The target is the carrier domain of the aldehyde reductase lnaA from Aspergillus flavus.

Target sequence: DNEDSTRGKLANLWASILGVPVPASNDNADFFLLGATSMQASLLISRIQKTFNVQVSLLTLYDNSSLIRLAGILEERI

Starting nanobody: QVQLQESGGGLVQAGGSLRLSCAASGRTFSIFFMGWFRQAPGTEREFVAAIKWSDGTLYYADSVKGRFTISIDKAKNTVYLQMNSLKPEDTAVYYCAALVPISIFPLEKYWGQGTQVTVSS

Structure prediction before any mutation:
């Protein structure tokens, strides 16, 4: 909900990478349903590591590809 | 390779219902998402509904929540879209889509040929 929250920061990364708006409150937001390519997935992982200092594998991203689920993973690992 | 075959489109009056089907064949064992997108003339293709194959999680666009239901028959590799309370703004070509991981990291998108849904007022 908050732009400074983990979910808000993650939504902003998704929007930057994908070139489309990503509201942080959208329960239907899924990185791959928004059209992400494999290259964009790799870029997201790199930016997550830089922004949050958290390592996320591609398999973790596939398993937790919604904004809500991925933000939850990041909050566990910060 | 995955092949997708849609059926069930047609002409219906506002307030009516249609049920779309999409049968997948080929290398279907690794489907990640399967679902529906639509495109009206002069617009970009937009998300409608999807199911995540591994856990059955259902996703809907806000514009169709409460009116459309996605379901699946895994034995037949078939996804259905039940469309109720149809409105003229639902008029579009509906495309079945599957997202498939096919090696380290690539996701491939497969599309059906589309089925026309026309809702008259």

All structures and binding effects described here were predicted, and none was measured.

## Mutant 1: F33L + P106N

The first mutant shrank binder F33 in CDR1 and replaced P106 in CDR3 with a polar residue (numbering is sequential along each chain). The starting design could not be placed reliably on the target, so neither residue had known partners. With F33L + P106N, the binder likely ranked below the start in predicted binding. Its placement was also uncertain, and neither change could be blamed alone.

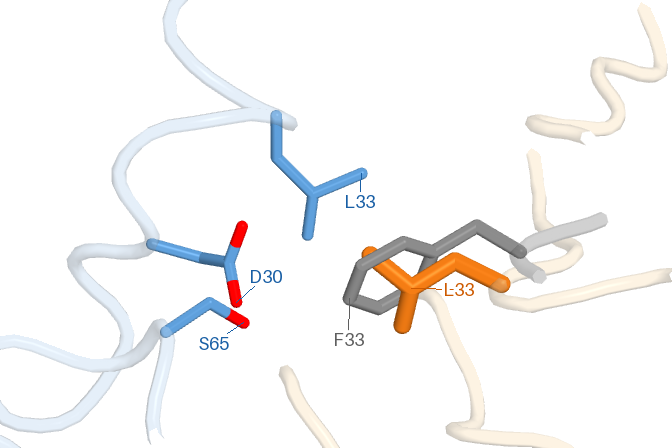
F33L near target D30, L33 and S65, with the old side chain in gray, the new one in orange and target residues in blue. In every panel, a dashed line is a polar contact in that particular model; a bond that most other predictions lack is treated as absent in the text.

## Mutant 2: S103G

This change removed the side chain of binder S103 in CDR3, whose contacts were unknown. Introducing S103G left predicted affinity essentially unchanged. No clear binding mode emerged, and the serine stayed.

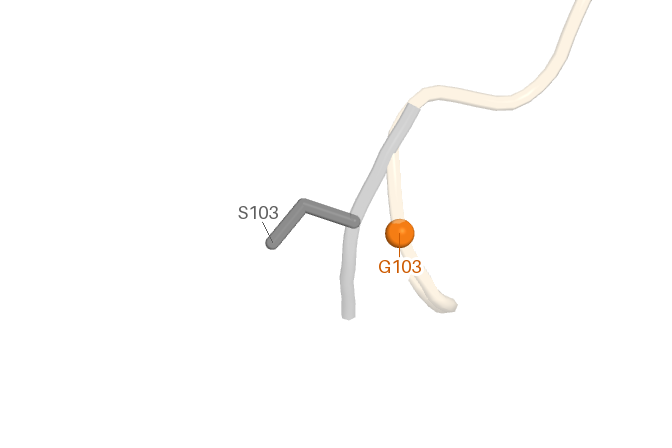
S103G, with no target residue near enough to be drawn.

## Mutant 3: K52Y

Binder K52 in CDR2, also without assignable contacts, traded its positive charge for an aromatic ring. What K52Y produced was weaker predicted binding than the start. The lost charge or the added bulk may have mattered, but the complex was too uncertain to say.

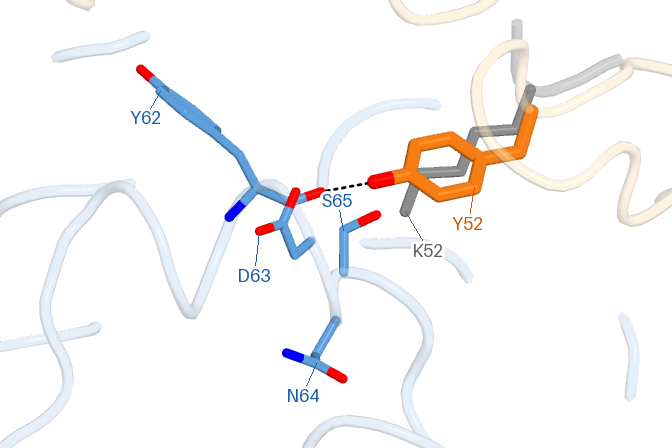
K52Y beside target Y62, D63, N64 and S65.

## Mutant 4: K52N

The same lysine next became a shorter, uncharged asparagine. In the predictions, K52N appeared neutral, and it was not kept. N52 made no persistent contact with the target. Since this change also removed the charge, the tyrosine's penalty more likely came from its size or shape.

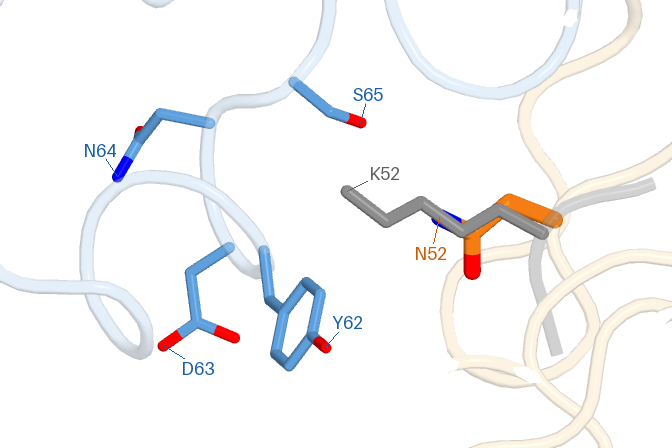
K52N beside target Y62, D63, N64 and S65.

## Mutant 5: F32L

The binder's F32 in CDR1, with no established partner, went from aromatic to aliphatic. When the binder took on F32L, the result was no real change in computed binding. Its position on the target remained unresolved, and the start was still the best design so far.

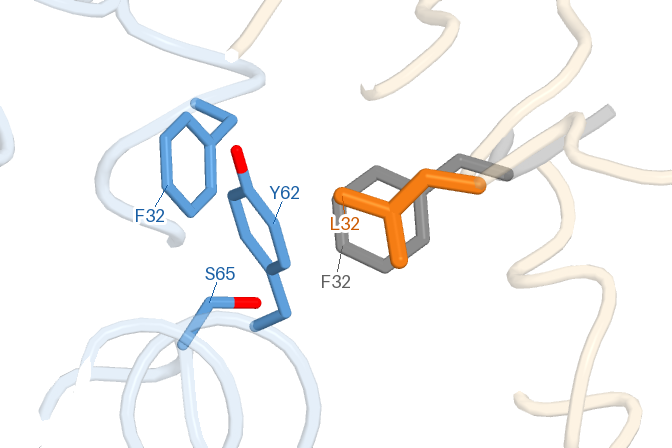
Binder F32L near the target's F32, Y62 and S65.

## Mutant 6: K52R + K109R

Two binder lysines without defined contacts, K52 in CDR2 and K109 in CDR3, became arginines. With K52R + K109R in place, predicted binding was stronger than for the start, and both changes were carried forward.

The model now showed a defined interface. R52 formed a salt bridge with target D30 and hydrogen bonds to target S65 and the backbone of Y62, while lying against target R69 despite their like charges. R109 hydrogen-bonded to the backbone of target F32 and A36 and rested on G35. Arginine's flat guanidinium group can reach several acceptors at once more readily than lysine's amine, which probably suited both sites. This mutant could not show how the gain was shared between them.

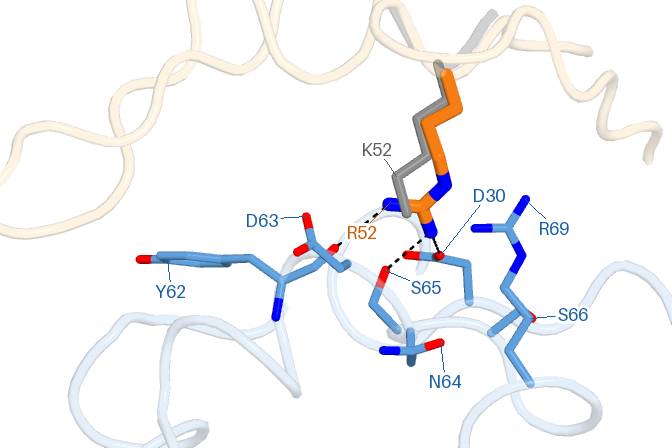
K52R among target residues including D30, Y62, S65 and R69.

## Mutant 7: D55E

Binder D55 in CDR2, which formed a salt bridge with target R69, was lengthened by one methylene. With D55E, the binder likely ranked below the best design so far in modelled binding. E55 kept the salt bridge, but binder T57 lost its hydrogen bond to R69. The shorter aspartate seemed to hold that arginine where both binder residues could reach it.

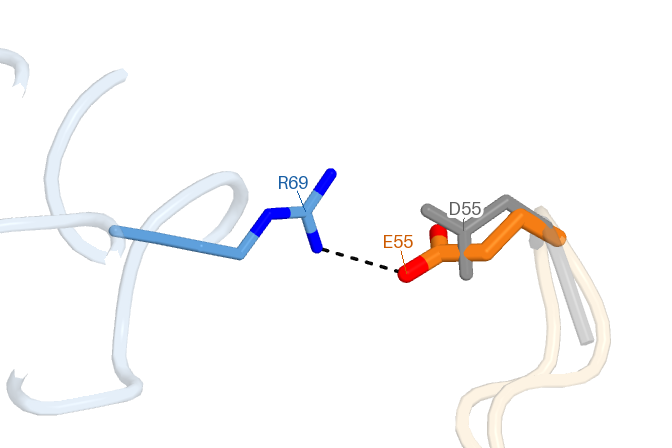
D55E next to target R69.

## Mutant 8: L58F + L107W

Two binder leucines became aromatic. L58 in CDR2 had only grazed target N28, whereas L107 in CDR3 lay against target F32 and made a backbone hydrogen bond to S38. Introducing L58F + L107W decreased predicted affinity, and the binder no longer had a reliable placement. Crowding by tryptophan at the more engaged position was plausible, though neither change was tested alone.

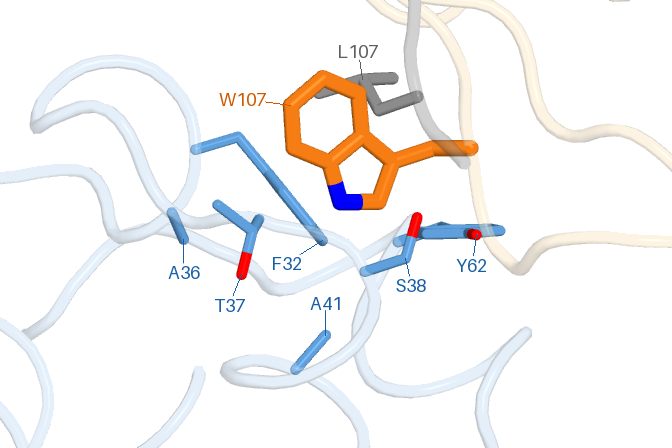
L107W among target residues including F32, S38 and Y62.

## Mutant 9: F33Y + P101V

Binder F33, which sat against target D30 and L33, gained a hydroxyl, while P101 in CDR3, which rested on target Y62, became valine. What F33Y + P101V produced was weaker computed binding.

Y33 kept its packing and added hydrogen bonds to target D30 and S65, but V101 scarcely reached Y62. Elsewhere, binder F105 gained contact with target L58, and binder L107 with target Y62. Looser packing at position 101, or the cost of stripping water from the hydroxyl, may have outweighed these additions.

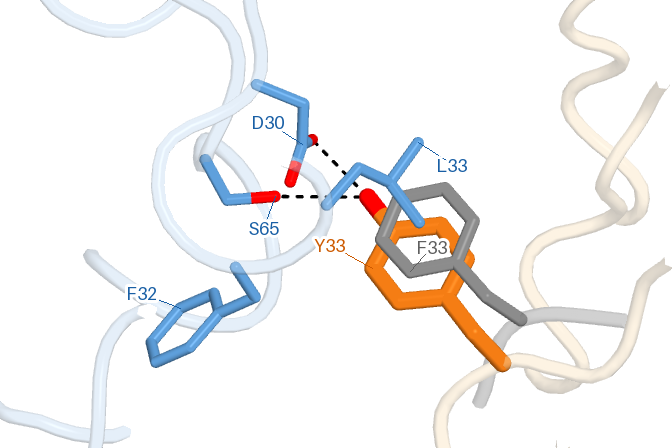
F33Y beside target D30, F32, L33 and S65.

## Mutant 10: F33P

Here proline replaced the binder ring that covered target D30 and L33. In the predictions, F33P appeared to compromise binding severely. No dependable complex remained. Proline offers much less surface and restricts the backbone, so it may have both removed the packing and distorted CDR1.

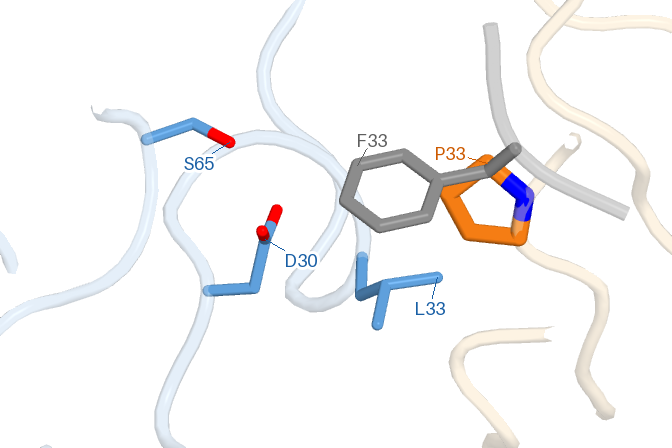
F33P near target D30, L33 and S65.

## Mutant 11: F33W

The same phenylalanine over target D30 and L33 was enlarged to tryptophan. When the binder took on F33W, the result was a large loss of predicted binding. The binding mode again became uncertain. An aromatic ring was apparently not enough, and the indole was probably too big for the space.

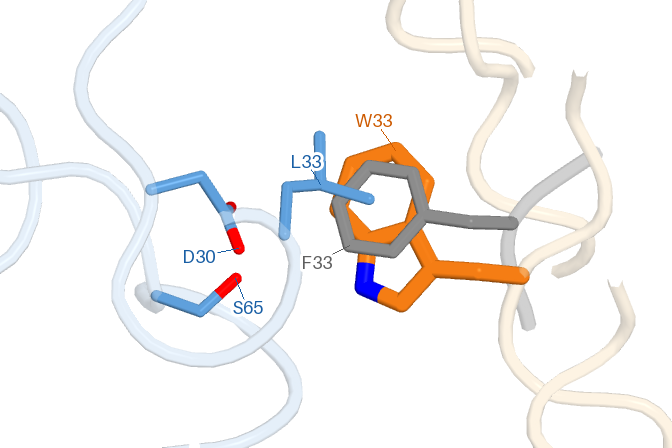
F33W near target D30, L33 and S65.

## Mutant 12: D55A

This change removed the carboxylate through which binder D55 paired with target R69. With D55A in place, modelled binding was weaker than for the best design so far, and the binder could not be positioned with confidence. Together with D55E, this suggested that the site needed both the negative charge and aspartate's reach.

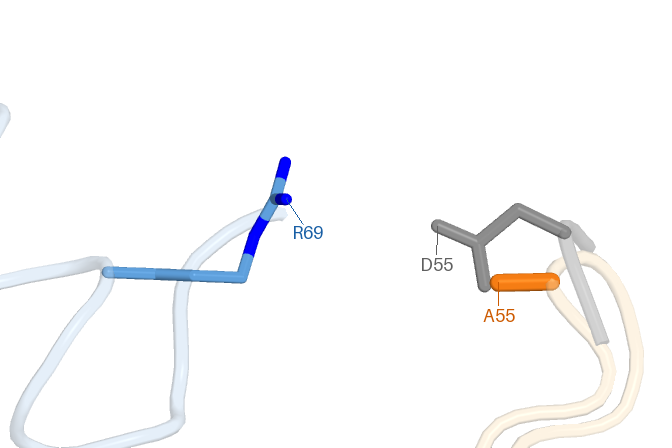
D55A next to target R69.

## Mutant 13: F33K + R52K

Lysines replaced binder F33, which lay on target D30 and L33, and binder R52, which linked target D30, Y62 and S65. With F33K + R52K, the binder likely ranked far below the best design so far in predicted binding. No clear interface survived, even though R109 remained. A charge beside the hydrophobic target L33 and the loss of arginine's hydrogen bonds could each have contributed.

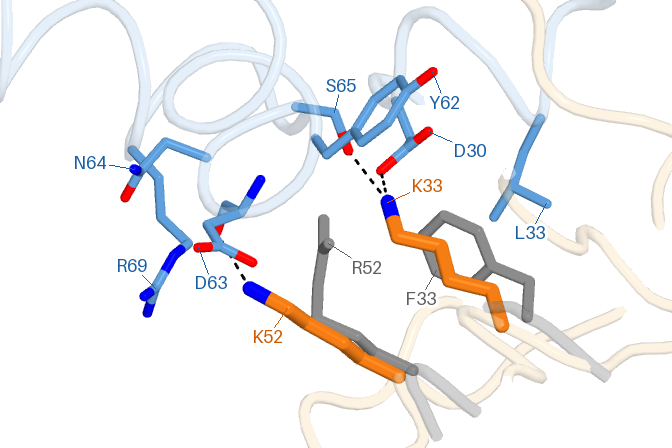
F33K + R52K among target residues including D30, L33, Y62, S65 and R69.

## Mutant 14: P101F

Binder P101, in contact with target Y62, became phenylalanine. Introducing P101F increased predicted affinity, and it joined the two arginines in the best design so far. F101 kept the contact with Y62 and also reached target L59. The larger ring probably covered more of this hydrophobic helical surface, which the small valine tried earlier had hardly reached.

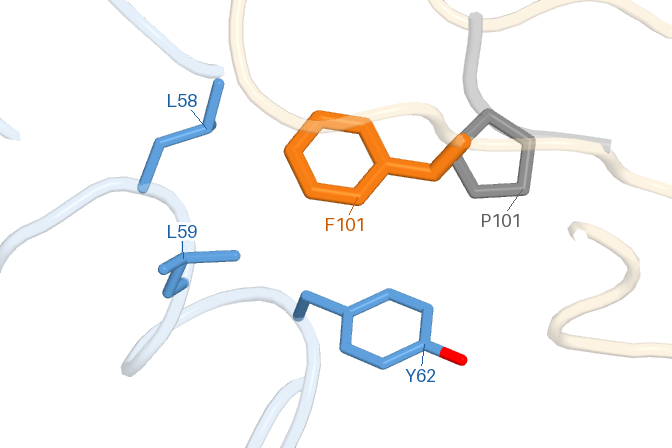
P101F beside target L58, L59 and Y62.

## Mutant 15: F29S

Binder F29 in CDR1, which had no lasting contact with the target, became a small polar serine. What F29S produced was essentially unaltered predicted binding. S29 did not engage the target either, consistent with a position outside the interface, and the change was not kept.

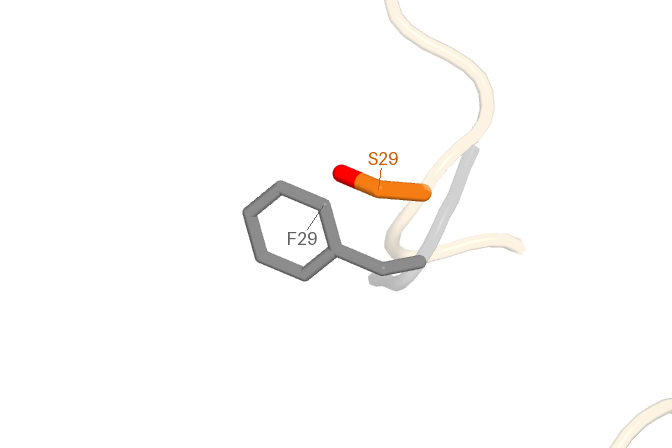
F29S, with no target residue near enough to be drawn.

## Mutant 16: R52S

Serine replaced binder R52, which bonded to target D30, S65 and the Y62 backbone and lay alongside R69. In the predictions, R52S appeared to compromise binding. S52 held none of these contacts, presumably being too short. This single change suggested that the arginine's network was worth more than any repulsion from R69.

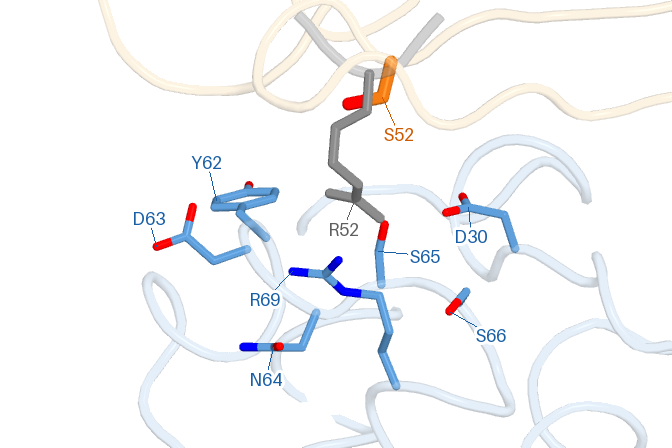
R52S among target residues including D30, Y62, S65 and R69.

## Mutant 17: P106L

Binder P106 in CDR3, which only brushed target S38, became leucine. When the binder took on P106L, the result was an improvement in computed binding, and the change was kept. L106 touched S38 just as lightly, so its contacts did not explain the gain. Releasing the proline's backbone constraint may have let neighboring residues settle better.

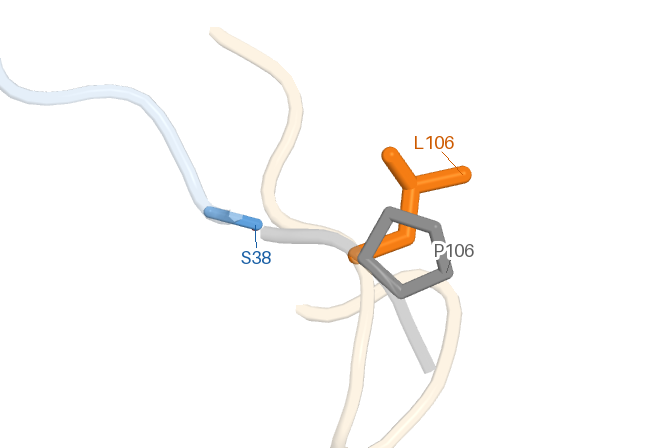
P106L next to target S38.

## The best design and what the target favors

The best design overall carried K52R + P101F + P106L + K109R. Its predicted binding was far better than that of the start, and its interface was modelled with confidence.

Final sequence: QVQLQESGGGLVQAGGSLRLSCAASGRTFSIFFMGWFRQAPGTEREFVAAIRWSDGTLYYADSVKGRFTISIDKAKNTVYLQMNSLKPEDTAVYYCAALVFISIFLLERYWGQGTQVTVSS

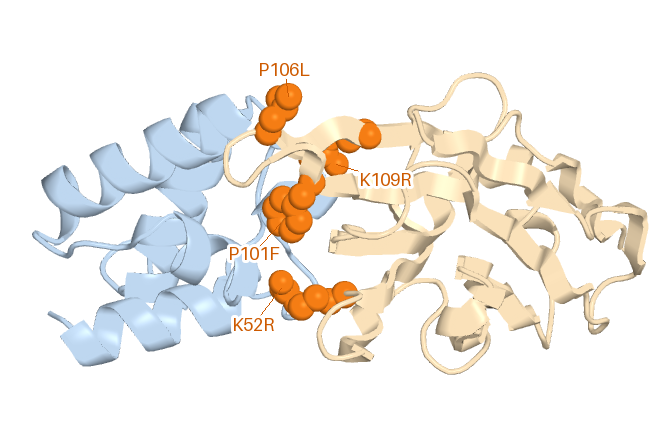
The final complex, with the target in pale blue, the binder in pale orange and the side chains that differ from the start as orange spheres.

At the target's polar patch of D30, S65 and R69, the predictions favored arginine at binder position 52 and aspartate at 55, with binder T57 also hydrogen-bonding to R69. Arginine at 109 bonded to the target backbone at F32 and A36, although its contribution was never isolated.

Over target L33, they favored phenylalanine at binder position 33, accompanied by binder F47, A50 and Y59. Target F32 and Y62 were covered by a hydrophobic group made of binder F32, L99, F101 and L107. Phenylalanine was preferred to proline at 101, where it retained target Y62, though not L59, in the final model. Leucine was preferred to proline at 106, within a CDR3 stretch that made backbone hydrogen bonds from I104 to target Y62 and from F105 and L107 to target S38, with F105 also lying on target L58.

The predictions argued most strongly against proline or tryptophan at binder position 33, and also against serine in place of R52 and against lengthening or removing the acid at 55. Leucine, tyrosine or lysine at 33, valine at 101 and aromatic residues at 58 and 107 fared poorly only in pairs, so those warnings are less certain. Overall, the predictions favored closely fitted hydrophobic side chains beside charged ones of suitable length and shape.